User: The target is an unannotated protein from an Actinomycetes bacterium.

Target sequence: MSWYRVKEDFGDDQLMHRCALAYLSDDLPTGAVIRGVPELRERWNQENAFFSASLDHTIWFHRDIDSSQWHLYEMNCHAYINGRGLAFGYVFSQDGTHVATVAQETLVRLREQ

Starting binder: GVVVRVPLEDGKFKGRLEVDDDGNVFVDFDGKEFPLFNAKGNVMRIRSLTEEELERAEEDPELRREVRAIALLFKWFAKRVEVEEVN

The two are predicted to dock like this:
């Protein structure tokens, strides 16, 4: 789990706040898969160890957000089969409110050595 | 009409993030619009490439342009994100 914020303040533009959440929620699941799978995790310090890409991404927005404030992103690996990871994520505001939910299938494969 | 316009740059590559008043989110790159998602719904599905499309992208110029357009947006946000690790 880590706290994230976007330095630019989009003010009342909820559309841009959602774009920021979409970016962050799409960028994080790969790391959750790598941490959640022992054979991947043992290589996490190796430069260029992985080929990865988002294959599907779904977001549920439960509440409006201010992306310039710190939010807690929790991403968990649920499954890893045939080089494909399934991750679920939760986003919380600083007061502990669950503001968004994320699901992604991501491609994560070890590069050949 | 378009209500959000944000210039995007990554080295020599230049584009623009656009959001219209219906909530449709696009990247405008290389004279084309690449739709990504709609930000007004409570459930969004973001356009991602399939595994087959990823394999084809090296040989398909249109898919390569789409990959570049997505990367412009991601790199714009990446420069603006701060992280605090949980100890």
């Amino acid at each position: 789990m880590s706290w994230y914020r976007v330095k630019e303040d989009f003010g009342d533009d909820q559309l841009m706040h959602r774009c920021a959440l979409a970016y962050l929620s799409d960028d994080l699941p790969t790391g959750a898969v790598i941490r959640g799978v022992p054979e991947l995790r043992e290589r996490w310090n190796q430069e260029n160890a992985f080929f990865s890409a988002s294959l599907d991404h779904t977001i549920w927005f439960h509440r409006d957000i201010d992306s310039s404030q710190w939010h807690l992103y929790e991403m968990n690996c649920h499954a890893y089969i045939n080089g494909r990871g399934l991750a679920f994520g939760y986003v919380f505001s600083q007061d502990g409110t669950h503001v968004a939910t994320v699901a992604q299938e991501t491609l994560v494969r070890l590069r050949e050595q | 009409g378009v209500v959000v316009r944000v210039p995007l740059e990554d080295g020599k590559f230049k584009g623009r993030l656009e959001v219209d008043d219906d909530g449709n989110v696009f990247v405008d790159f290389d004279g084309k619009e690449f739709p990504l998602f709609n930000a007004k719904g409570n459930v969004m599905r973001i356009r991602s490439l399939t595994e087959e499309e990823l394999e084809r992208a090296e040989e398909d110029p249109e898919l390569r342009r789409e990959v570049r357009a997505i990367a412009l947006l991601f790199k714009w946000f990446a420069k603006r994100v701060e992280v605090e690790e949980v100890n």

Model: Every structure and outcome here comes from computational prediction rather than measurement.

User: The first variant is F37→Y/R80→Y/E84→D. Binder F37 rests on target C19 and A22, R80 bonds with target K7 and E8, and E84 contacts target W3 and W70. True or false: these edits make it a weaker binder.

Model: True, it is predicted to become far weaker. No reliable bound arrangement emerges, so the contacts cannot show which edit is responsible. The starting design remains the reference.

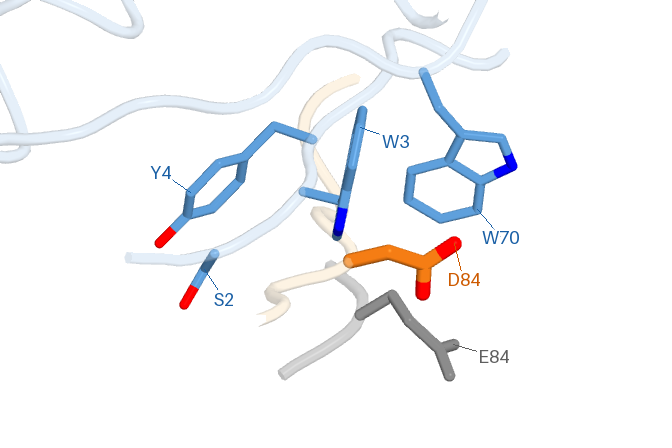
E84→D overlaid on the earlier pose near target W3 and W70, with the old side chain gray, the new one orange and target residues blue. Here and below, any dashes link polar atoms that lie close in one sampled model; the discussion ignores those that don't recur across predictions.

User: Binder loop residues G41 and N42 make backbone hydrogen bonds to target R18 and F61, respectively. True or false: compared with the reference, G41→W/N42→V changes binding very little.

Model: False; predicted binding deteriorates sharply, and the binder has no dependable placement. The loop may need glycine's small size and flexibility, though neither edit is isolated.

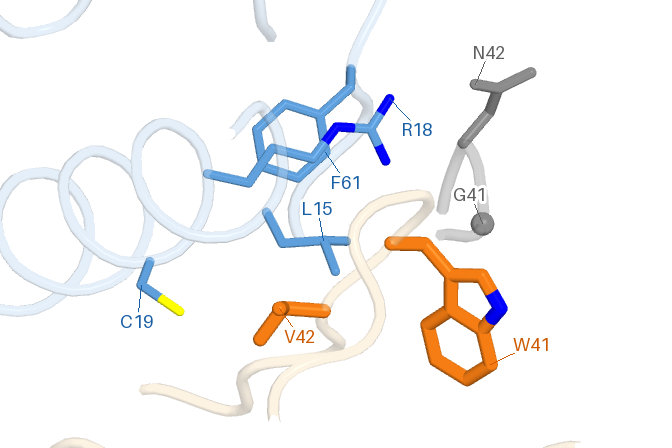
G41→W/N42→V overlaid on the earlier pose, beside target R18 and F61.

User: Binder N42 pairs with target F61, T50 grazes target L55, and F74 lies against target Y23 and D26. With N42→I/T50→I/F74→I, would the complex be more or less stable?

Model: Much less stable, as modelled. I42 loses the backbone bond, I50 only brushes target A53, and I74 keeps Y23 but not D26. Binder F77 also leaves target F10. Disturbed backbone pairing may contribute.

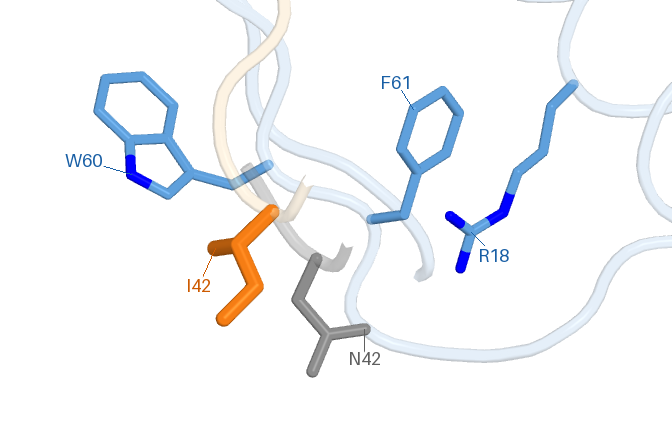
N42→I with target R18, W60 and F61.

User: Binder F77, in the second helix, nestles among target F10, C19, A20 and Y23. Categorise F77→Y: affinity-enhancing, affinity-reducing or affinity-neutral.

Model: Strongly affinity-reducing in the prediction, with no trustworthy pose. Tyrosine adds only a hydroxyl, which suggests this largely nonpolar pocket lacks the room or a hydrogen-bond partner for it.

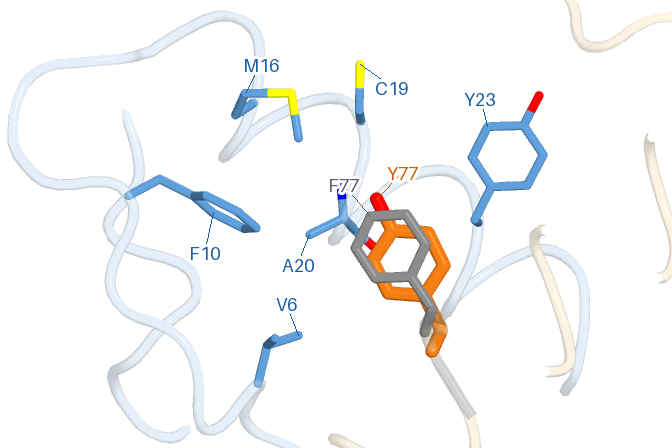
F77→Y among target F10, C19, A20 and Y23.

User: Binder S48 touches target L55 from a loop, L73 has no lasting contact, and F74 meets target Y23 and D26. Does S48→Q/L73→V/F74→K weaken binding?

Model: No, it strengthens predicted binding, and this variant becomes the reference. Q48 hydrogen-bonds to target D26 and lies along S54, L55 and D56. V73 and K74 both touch target Y23, and K74 forms a salt bridge with D26. Giving that acidic residue polar partners plausibly helps, but no single edit can take the credit.

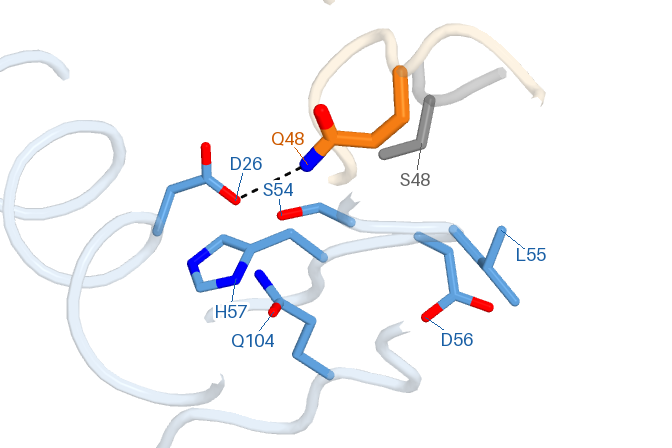
S48→Q with target D26, S54, L55 and D56.

User: Next, Q48→H replaces the binder glutamine that now bonds to target D26. True or false: this makes it a weaker binder.

Model: False, it is predicted to become stronger, and H48 joins the reference. Histidine keeps the D26 bond and the packing against target S54 and L55, while the backbones of binder A39 and K40 gain bonds to target R18. The more rigid ring may hold its hydrogen bond at less cost in lost motion.

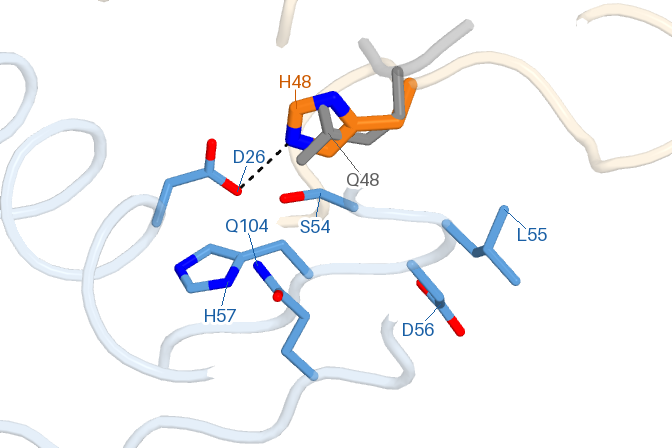
Q48→H beside target D26, S54 and L55.

User: Binder M44 contacts target R18, I59 and F61; I46 contacts target A22, Y23 and H57; W76 covers target E8 and F10. True or false: M44→I/I46→L/W76→Y changes binding very little.

Model: True, by the prediction, so the reference stands. I44 and L46 keep their backbone bonds and additionally reach target A22 and D26, respectively. Y76 trades packing for a hydrogen bond to E8, and the newly gained R18 bonds disappear. Gains and losses may cancel.

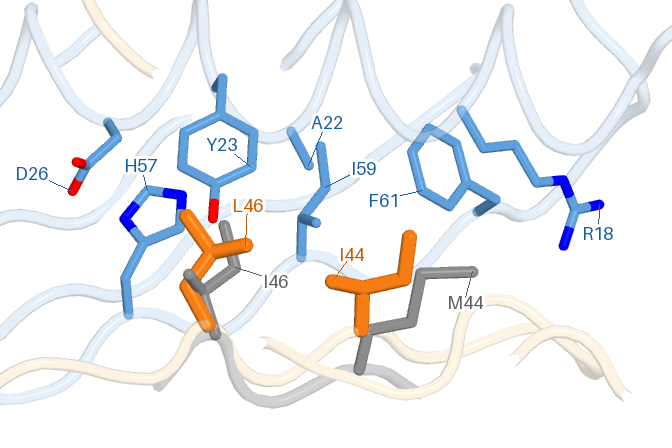
M44→I/I46→L with target A22, D26, H57 and I59.

User: If F77→W went into the binder, where phenylalanine sits among target F10, C19, A20 and Y23, would the complex be more or less stable?

Model: It is expected to be far less stable. W77 reaches target M16 but loses F10, and binder W76 no longer packs against target E8. Together with the tyrosine result, this suggests a pocket closely fitted to phenylalanine.

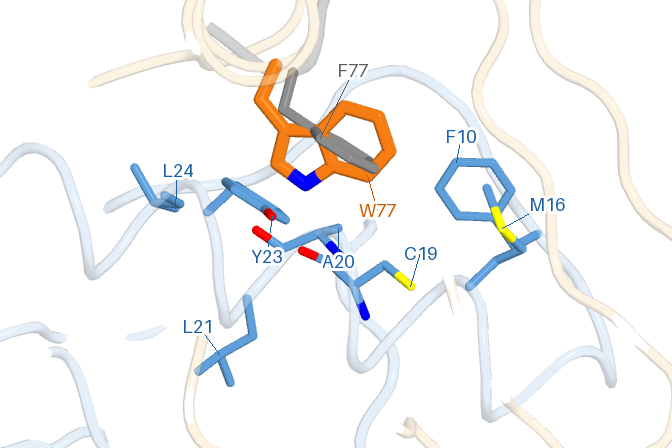
F77→W among target F10, M16, C19 and Y23.

User: Binder V6 skims target M16, and F37 leans on target C19 and Y23. Is V6→P/F37→D affinity-enhancing, affinity-reducing or affinity-neutral?

Model: Affinity-reducing, as computed. Neither new residue maintains contact, and binder A39 loses target L15 and R18. Proline can disrupt a strand and aspartate is a poor substitute for a nonpolar ring, so either could be responsible.

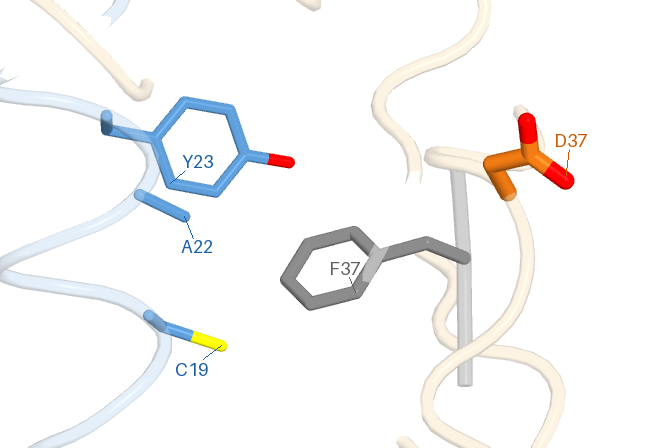
F37→D near target C19, A22 and Y23.

User: Binder E82, in the last strand, forms a backbone bond and a salt bridge with target R5, and touches K7 and W70. Does E82→A weaken binding?

Model: No, predicted binding looks unaffected, and the reference keeps E82. Alanine retains the backbone bond and the K7 contact, while binder V86 gains a backbone bond to target M1. Strand pairing probably matters more here than the lost salt bridge.

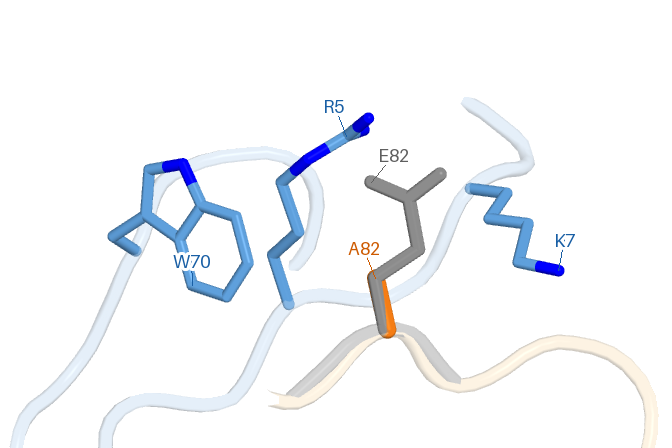
E82→A with target R5, K7 and W70.

User: Binder E51 has a salt bridge to target R109, while K74 bridges to target D26 and D27 and touches Y23. True or false: E51→R/K74→Q makes it a weaker binder.

Model: True, much weaker in the prediction. R51 touches target L107 but puts a positive charge near R109, and Q74 keeps only Y23. Lost charge complementarity is the likely cause, with each edit's share unknown.

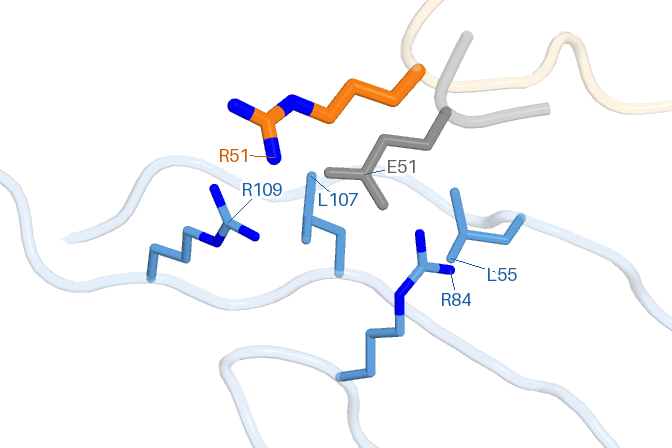
E51→R near target R84, L107 and R109.

User: Binder I46 contacts target A22, Y23 and H57, and E84 contacts target W3 and W70. True or false: I46→L/E84→R changes binding very little relative to the reference.

Model: False; predicted binding improves, and both edits enter the reference. L46 adds packing against target D26, binder F77 gains target M16, and binder R84 keeps glutamate's contacts. Leucine may fit more snugly, but it also appeared in a neutral variant, so the charge reversal may matter too.

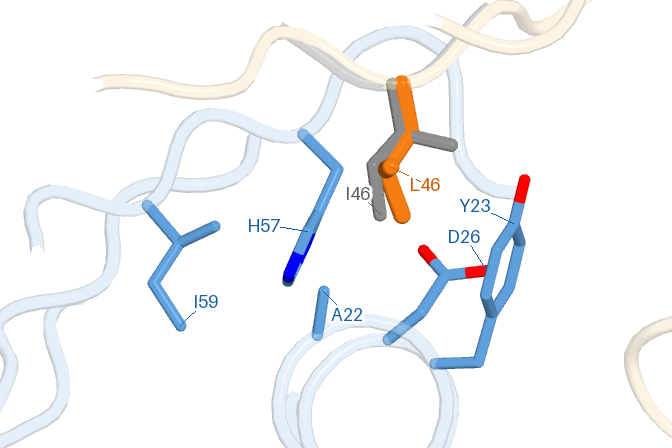
I46→L with target A22, Y23, D26 and H57.

User: Binder F37 meets target C19 and Y23, M44 meets target R18, I59 and F61, and H48 bonds to target D26. Would F37→Q/M44→I/H48→K make the complex more or less stable?

Model: Far less stable, the prediction says, with no convincing bound position. Since I44 appeared in a neutral variant, losing the rings at 37 and 48 seems the likelier cause.

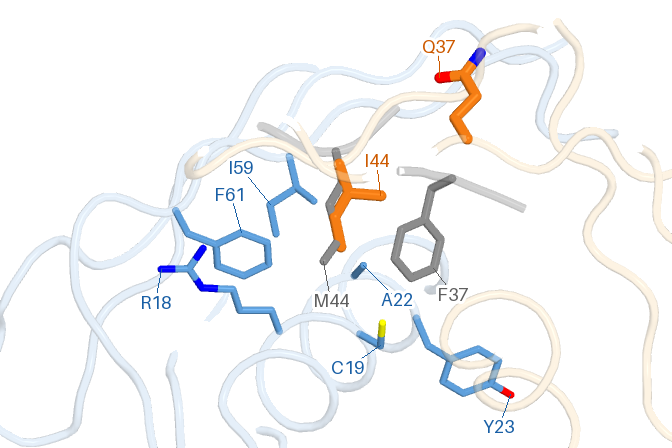
F37→Q/M44→I near target C19, Y23, I59 and F61.

User: Binder L36 lightly touches target Y23, and V81 sits against target Y4 and L24. How would you categorise the effect of L36→V/V81→A on affinity?

Model: Predicted to be affinity-reducing. The V36 backbone gains a hydrogen bond to Y23, but A81 loses Y4, and binder A39 leaves target L15. Alanine may leave a gap, although V36 could also contribute.

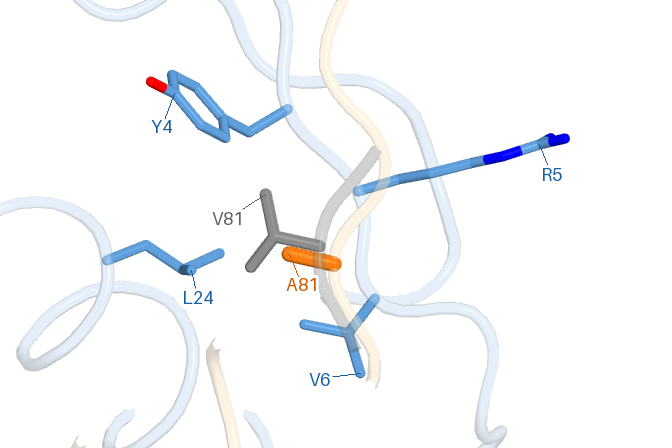
V81→A beside target Y4 and L24.

User: Binder V4, in the first strand, has no persistent target contact in the reference. Does V4→K weaken binding?

Model: No, computed binding hardly moves, and the edit is not kept. K4 forms a salt bridge with target D13 while binder R5 loses its own, so one bridge probably just replaces another.

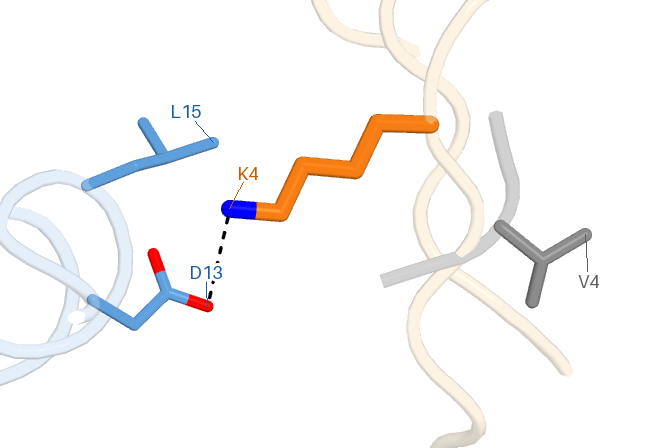
V4→K near target D13 and L15, with the old binder overlaid on the new pose.

User: F37→Q alone removes the binder ring lying on target C19 and Y23. True or false: the binder becomes weaker.

Model: True, it is predicted to weaken. Q37 only grazes target L15 and C19, and binder A39 loses its packing with L15. A flexible polar side chain apparently cannot replace the ring on this patch.

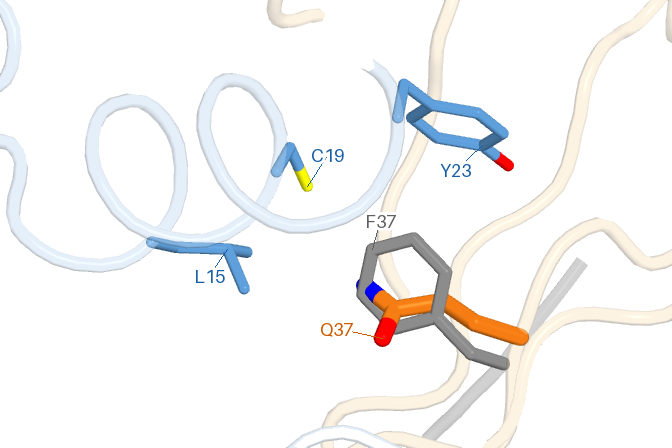
F37→Q with target L15, C19 and Y23.

User: F37→Q/A39→Q replaces that same ring along with the binder loop alanine resting on target L15. True or false: binding differs very little from the reference.

Model: False; modelled binding deteriorates greatly. Both glutamines make only glancing contacts, and binder H48 loses target D56, although binder R45 gains a salt bridge there. The larger drop than with F37→Q alone suggests that position 39 suits a small residue.

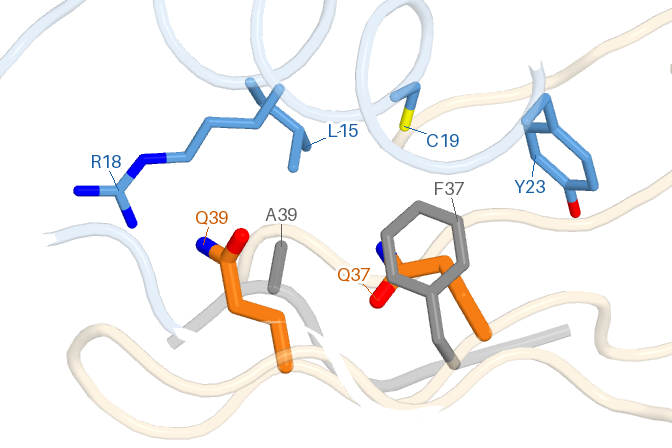
F37→Q/A39→Q near target L15, R18, C19 and Y23.

User: Binder V19 and L36 just brush target L15 and Y23, respectively. With V19→L/L36→V, would the complex be more or less stable?

Model: Less stable, as predicted. L19 holds no steady contact, and V36 again bonds to Y23 through its backbone. Binder L17 and A39 lose target M16 and L15. Both variants containing V36 fare worse, hinting that it shifts nearby packing, but it is never tested alone.

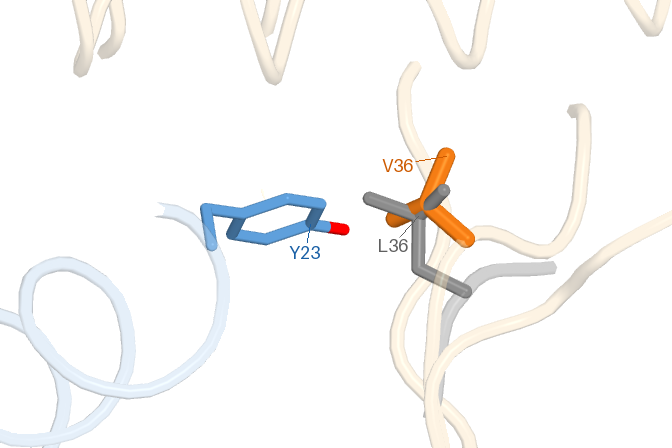
L36→V beside target Y23.

User: Which design is best overall?

Model: The one carrying I46→L/S48→H/L73→V/F74→K/E84→R, which has a confidently modelled interface and is predicted to bind far better than the start.

Final binder: GVVVRVPLEDGKFKGRLEVDDDGNVFVDFDGKEFPLFNAKGNVMRLRHLTEEELERAEEDPELRREVRAIALVKKWFAKRVEVREVN

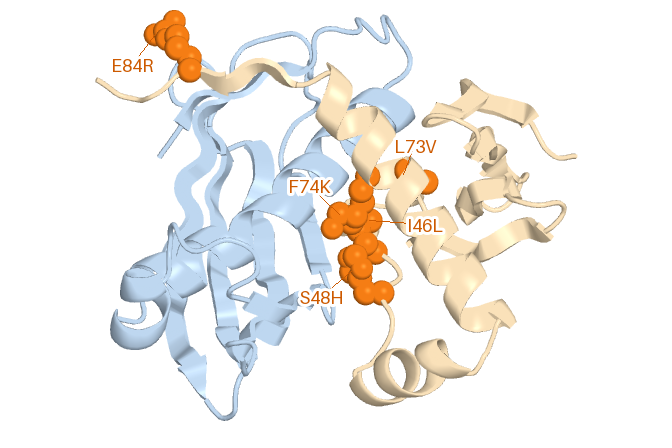
The whole final complex, with the target pale blue, the binder pale orange and side chains that differ from the start as orange spheres.

User: What does this target want from a binder?

Model: The predictions favor nonpolar packing on the target helix bearing C19 and Y23, with phenylalanine at binder positions 37 and 77 and an aliphatic residue such as leucine at 46. They also favor histidine at 48, bonding to target D26. From combined edits, and so less certainly, they favor lysine at 74 facing target D26 and D27, glutamate at 51 facing target R109, small residues at 39 and 41, and valine at 81.

Backbone pairing runs through binder 42, 44 and 46, and through 80, 82 and 84, with the side chain at 82 apparently dispensable. The changes to avoid, on these predictions, are larger or more polar rings at 77, polar replacements at 37, extra bulk in the loop at 39 and 41, and loss of the matching charges at 51 and 74.